Editing a nanobody against a chemokine-like protein

The target is a chemokine interleukin-8-like domain-containing protein from Anguilliformes, possibly a single domain of it.

Target sequence: MHNIWKCTMLVILLACGITAQLSKLRRPNKGTISCCQSVSKMPITYGVTGYKQQKANGRCVDAIIFYTEKGEVCSHPEAHWVKKKMNEVPMIP

Starting nanobody, numbered sequentially along the chain: QVQLVESGGALVQPGGSLRLSCAASGFSVSRALMRWYRQAPGKEREWVAGMLGSSDSGSYEDSVKGRFTISRDDARNTVYLQMNSLKPEDTAVYYCNVIFGRIYWGQGTQVTVSS

This is the structural model for those sequences.
């Protein structure tokens, strides 16, 4: 019983922390993007209308920037779903 | 050709309501991704709400969910932001944004929530 309670509390704390961290990694950029300094492989599950490619330069990393109904999302260029999505929406100049 | 003109910003008390309008020209709002952004003094401009032209529902930033509603009137080619239960932290210049081939911004309308 004692060890089960300790394991349960640790699992709950780890799950809460992991969930919060994943939510932050999945969250669209709140501001307008001048450049992506980090990227995520998490799929976008909501409306996307276009993309822009960003080449690494200084603090900016290689990224695909998706324009979404929830703002801009910095996506990893090598994620499988990203390549498929880029074929579904136009590149924005 | 493409123009966005925001209006409806005002000074209101906490708990009050405002409706912002974004009158669009040069394209149909029903074919575009329409978004609202805001910029508080000394802060970066942040996304507030968005609506894809093919959708009847909007998406919202967490801090405004349940208080703000984005909608559109296709006949008037206008997008709205209904803001209820306003808080001092909602004080900002509100901008309309469209993605339709390119990225366009309106001039902004000032919303001030002060007790």

All structures and effects on binding described here are computed predictions, not measurements.

Round 1. Should changing the binder's isoleucine 99 to valine be avoided?

Prediction: Not necessarily; it is expected to be neutral. The starting design has no reliable modelled position on the target. The smaller valine, in CDR3, rests against the target's Tyr67, but this brings no clear gain, and the starting design stays.

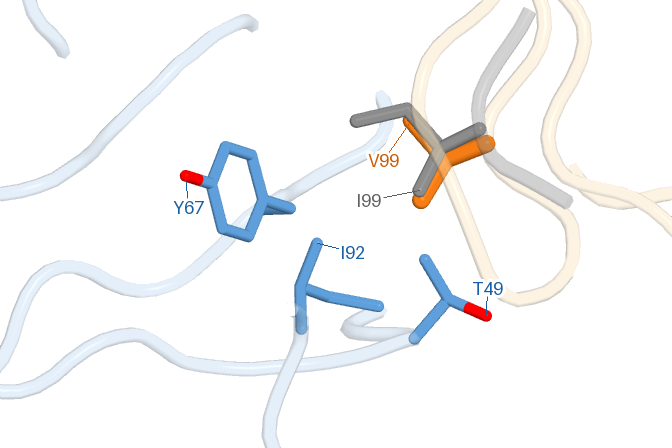
Isoleucine 99 to valine, with the old side chain in gray, the new one in orange and target residues Thr49, Tyr67 and Ile92 in blue. These views use one predicted model apiece and draw its polar contacts as dashes; a bond that most other predictions lack is treated as absent in the text.

Round 2. If a variant combined leucine 33 to methionine with isoleucine 99 to valine, would it lose its grip on the target?

Prediction: No, its modelled grip would tighten, and this becomes the best design so far. Where the start has no dependable placement, Met33 in CDR1 now lies against the target's Thr49, Tyr67, Thr68 and Glu69, while the binder's Val99 meets Thr49 and Tyr67. Since valine alone is neutral, methionine appears to make the difference, at least alongside it. Its flexible, unbranched chain may fit these target strands better than leucine does.

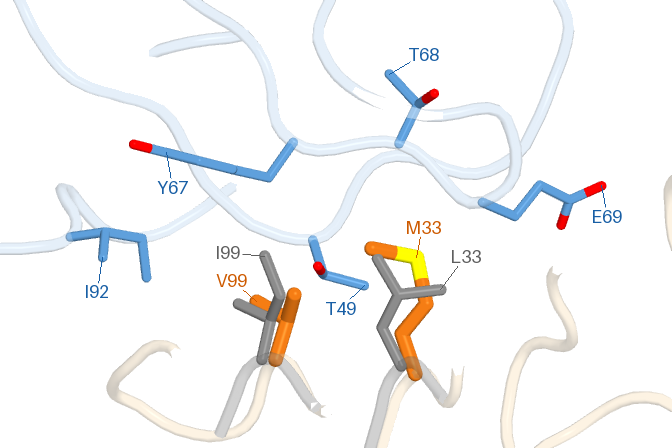
Leucine 33 to methionine and isoleucine 99 to valine, with target residues Thr49, Tyr67, Thr68, Glu69 and Ile92.

Round 3. Does the methionine 33 to aspartate variant hold on to the target more tightly?

Prediction: Seemingly not; its computed grip loosens greatly. Methionine covers the target's Thr49 and Tyr67 through Glu69, whereas the aspartate variant cannot be placed with confidence. A short, charged side chain probably leaves that surface uncovered and may repel Glu69. Methionine stays.

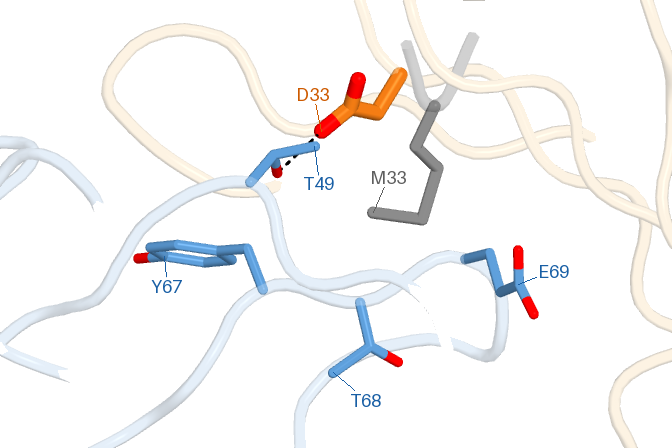
Methionine 33 to aspartate, with target residues Thr49, Tyr67, Thr68 and Glu69.

Round 4. Does changing isoleucine 103 to valine make this a better binder?

Prediction: Yes, it is predicted to, and the edit is kept. In CDR3, isoleucine contacts the target's Tyr67 and Ile92. Valine keeps only Tyr67, while the binder's Val99 picks up Ile92. Trimming the side chain may let the loop settle more snugly on this hydrophobic patch.

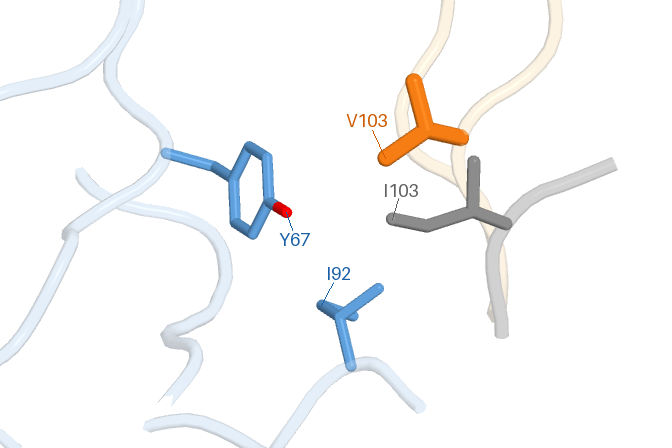
Isoleucine 103 to valine, with target residues Tyr67 and Ile92.

Round 5. Is the binder improved by changing glycine 101 to asparagine?

Prediction: It appears so; computed binding improves, and the edit carries forward. Both residues at this CDR3 position only graze the target's Ile92 and Pro93. Elsewhere, the binder's Met33 gains contact with target Val48, while its Tyr37 loses a hydrogen bond to target Glu72, and its Trp47 and Leu52 part from target Gly71 and Glu69, respectively. These shifts do not readily explain the gain.

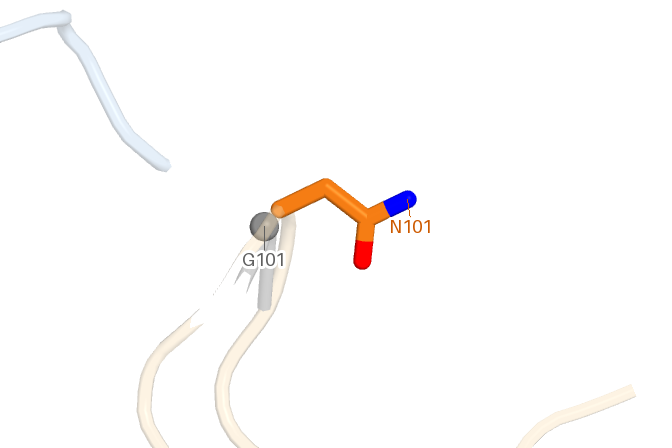
Glycine 101 to asparagine, with no target residue close enough to be drawn.

Round 6. Had the edit been phenylalanine 100 to tyrosine, would the binder hold the target more firmly?

Prediction: No, it is expected to hold about as firmly as before. Either ring at this CDR3 position just brushes the target's Ile92, and the added hydroxyl finds no partner on the target. Phenylalanine stays.

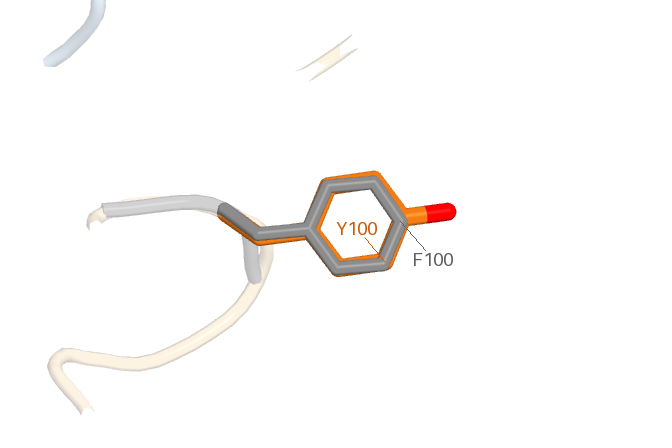
Phenylalanine 100 to tyrosine, with no target residue near enough to show.

Round 7. Should changing methionine 33 to serine be avoided?

Prediction: Yes, predicted binding drops sharply, so methionine stays. Methionine reaches the target's Val48, Thr49, Thr68 and Glu69, but serine reaches only Thr49. The binder's Val99 also loses Thr49, although its Arg45 gains a backbone hydrogen bond with target Thr32. As serine is uncharged, lost length and nonpolar surface may account for both this result and the aspartate one.

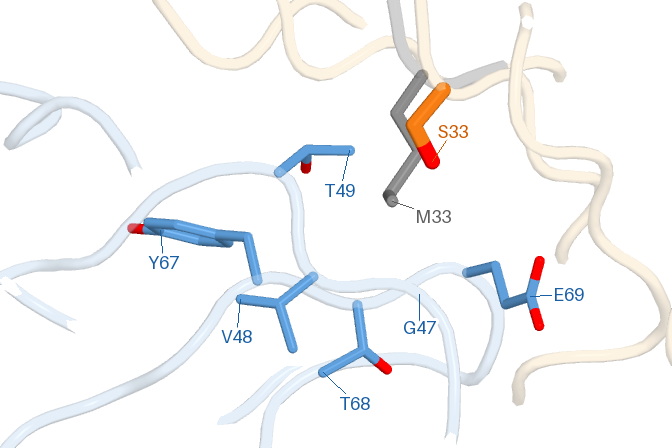
Methionine 33 to serine, with target residues Gly47, Val48, Thr49, Tyr67, Thr68 and Glu69.

Round 8. If the serine 28 to threonine variant were made, would it lose its grip?

Prediction: No, its modelled grip stays about the same. Neither residue at this CDR1 position makes lasting contact with the target, so the extra methyl group probably has nothing to press against. The edit is not kept.

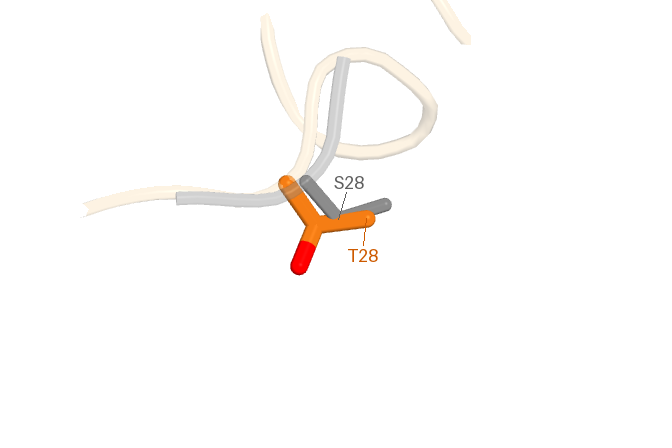
Serine 28 to threonine, with no target residue close enough to be drawn.

Round 9. Does the arginine 31 to alanine variant hold on more tightly?

Prediction: Seemingly not; its predicted grip stays similar. This CDR1 position does not consistently touch the target before or after, which suggests that arginine's length and charge add little to the interface. The best design so far is unchanged.

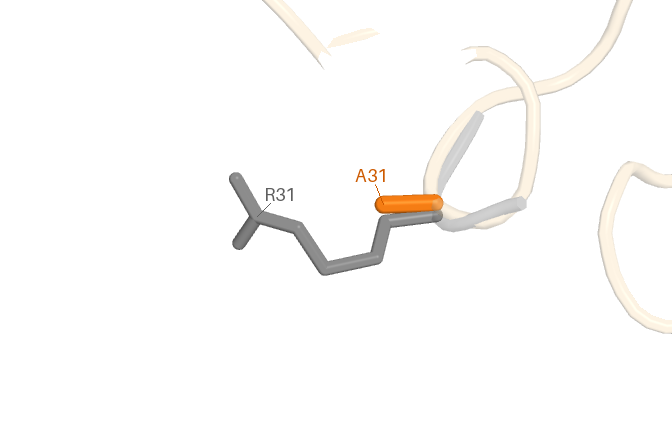
Arginine 31 to alanine, with no target residue near enough to show.

Round 10. Does changing glycine 50 to lysine make this a better binder?

Prediction: No, it is predicted to be a far worse one. Gly50, in CDR2, lightly touches the target's Glu69, and with lysine there is no reliable bound arrangement. Although lysine's charge complements glutamate, there may be no room for a long side chain beside this target loop. Glycine stays.

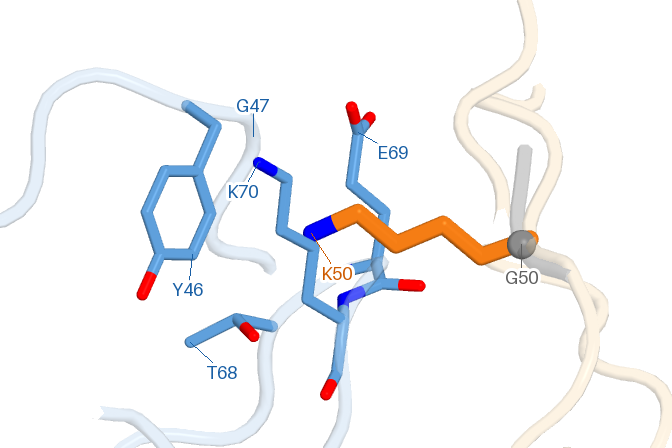
Glycine 50 to lysine, laid onto the earlier design's pose, with target residues Tyr46, Gly47, Thr68, Glu69 and Lys70.

Round 11. Is the binder improved by changing phenylalanine 100 to alanine?

Prediction: It appears not; computed binding hardly changes, and the edit is dropped. Alanine skims the target's Ile92 just as phenylalanine does. Together with the tyrosine result, this suggests that the ring does little at the interface.

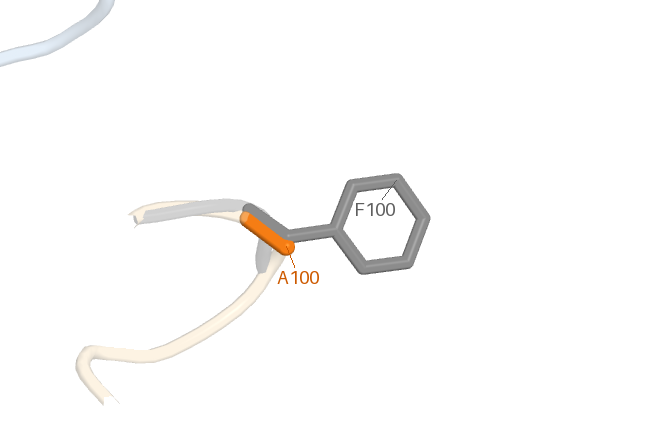
Phenylalanine 100 to alanine, with no target residue close enough to be drawn.

Round 12. Had the edit been methionine 34 to leucine, would the binder hold the target more firmly?

Prediction: Yes, a firmer hold is expected, and this becomes the best design so far. Neither residue at this CDR1 position has a persistent target contact, so contacts do not explain the gain. This position usually points into a nanobody's core, where leucine might help support the neighbouring Met33 and Arg35.

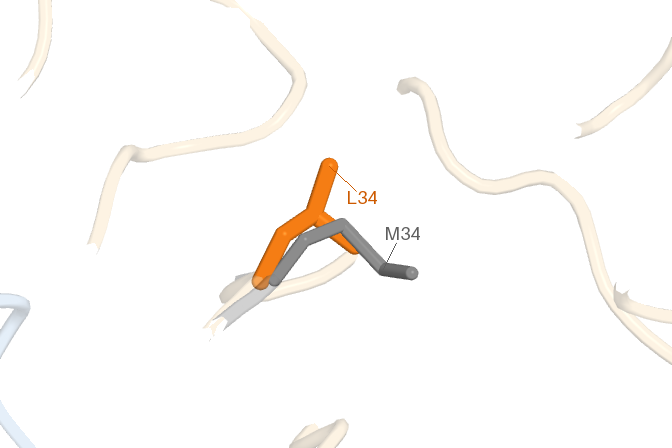
Methionine 34 to leucine, with no target residue near enough to show.

Round 13. Should changing glycine 50 to asparagine be avoided?

Prediction: Yes, modelled binding falls steeply, and glycine stays. Glycine's slight contact with the target's Glu69 gives way to a complex with no trustworthy placement. Asparagine is smaller than lysine and uncharged, so the shared problem may be crowding, or the loss of a backbone shape that glycine allows.

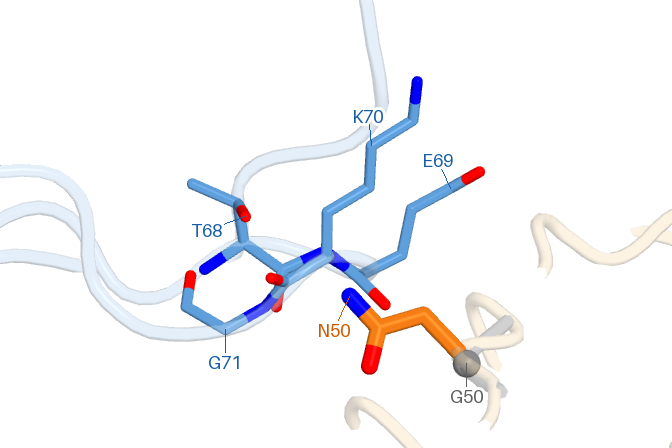
Glycine 50 to asparagine, laid onto the earlier design's pose, with target residues Thr68, Glu69, Lys70 and Gly71.

Round 14. If a variant combined glycine 50 to asparagine with serine 59 to proline, would it lose its grip?

Prediction: Yes, its predicted grip would loosen greatly, and neither edit is kept. In CDR2, Gly50 brushes the target's Glu69, while Ser59 hydrogen bonds to Glu69 and sits against both it and target Lys70. The variant cannot be positioned reliably. Proline lacks serine's hydroxyl, but asparagine alone already causes a large drop, so proline's own effect is unknown.

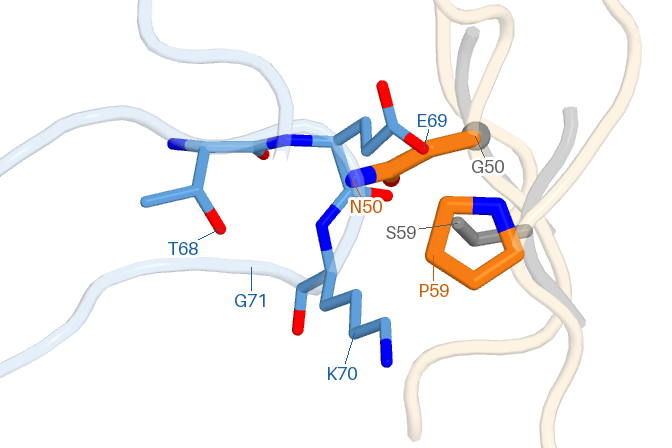
Serine 59 to proline and glycine 50 to asparagine, laid onto the earlier design's pose, with target residues Thr68, Glu69, Lys70 and Gly71.

Round 15. Does the variant with methionine 33 to glutamine and arginine 102 to tryptophan hold on more tightly?

Prediction: Seemingly not; its computed grip is far looser, and both edits are dropped. Glutamine keeps methionine's contacts with the target's Thr49, Thr68 and Glu69 but loses Val48. It adds hydrogen bonds to Thr49 and the backbone of target Tyr67 and Thr68. In CDR3, arginine's faint touch on target Ile92 gives way to tryptophan resting on target Pro93. The new hydrogen bonds may not repay the cost of taking a polar amide out of water, but neither edit is tested alone.

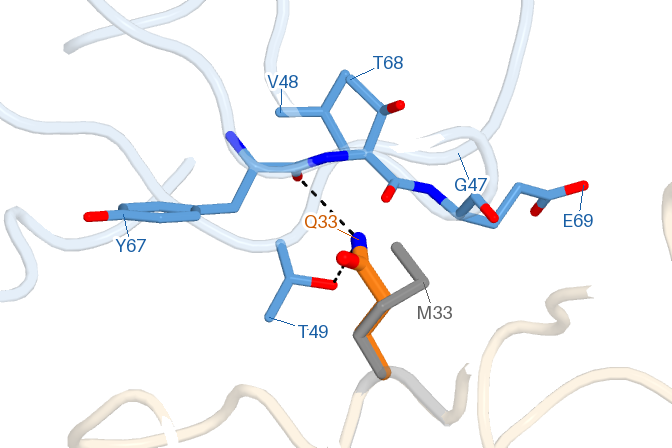
Methionine 33 to glutamine, with the old binder laid onto the new pose and target residues Gly47, Val48, Thr49, Tyr67, Thr68 and Glu69.

Round 16. Does combining arginine 35 to tyrosine with serine 59 to lysine make this a better binder?

Prediction: No, a far worse one is predicted, and neither edit is kept. In CDR1, tyrosine retains arginine's hydrogen bond to the backbone of target Thr68, but trades the Glu72 salt bridge and Glu69 contact for packing against Thr68 and Gly71. Lysine at 59 still meets the target's Glu69 and Lys70, but without serine's hydrogen bond.

Elsewhere, the binder's Trp47 swaps a hydrogen bond to the backbone of target Glu69 for contact with Gly71, its Leu52 shifts from target Gly47 to Glu69, and its Trp105 leaves target Thr32. The lost polar pairings plausibly matter, though the two edits cannot be judged separately.

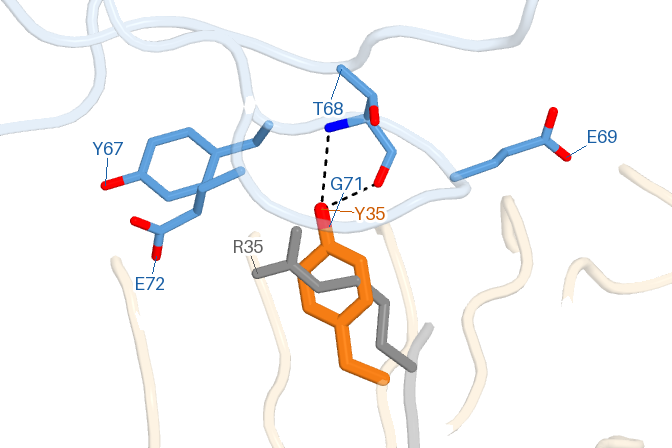
Arginine 35 to tyrosine, with target residues Tyr67, Thr68, Glu69, Gly71 and Glu72.

The best design overall comes from round 12. It carries leucine 33 to methionine, methionine 34 to leucine, isoleucine 99 to valine, glycine 101 to asparagine and isoleucine 103 to valine. It is predicted to bind far better than the start, with a confidently modelled interface.

Final sequence: QVQLVESGGALVQPGGSLRLSCAASGFSVSRAMLRWYRQAPGKEREWVAGMLGSSDSGSYEDSVKGRFTISRDDARNTVYLQMNSLKPEDTAVYYCNVVFNRVYWGQGTQVTVSS

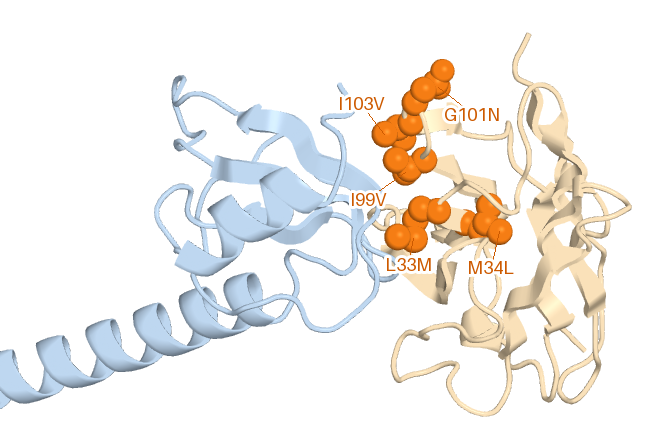
The whole final complex, with the target in pale blue, the binder in pale orange and the side chains that differ from the start as orange spheres.

Against this target, the predictions favor a long, flexible, nonpolar side chain at binder position 33, where methionine covers the target's Val48, Thr49, Thr68 and Glu69. Compact hydrophobic residues at 99 and 103 suit the patch around target Tyr67, with valine preferred to isoleucine at 103. The binder's Leu34 and Asn101 are also favored despite little or no target contact, while its positions 28, 31 and 100 are indifferent to the edits tried.

The modelled polar contacts appear worth keeping: binder Arg35 pairs with target Glu72, and binder Ser59 hydrogen bonds to target Glu69. The framework also takes part, though no edit tests it. Its Tyr37, Arg45 and Trp105 meet target Thr32, its Trp47 lies against target Lys30, Glu69 and Lys70, and its Glu61 forms a salt bridge with Lys30. The predictions argue against short polar or acidic residues at binder position 33, against either paired edit of rounds 15 and 16, and against adding bulk in place of the binder's Gly50.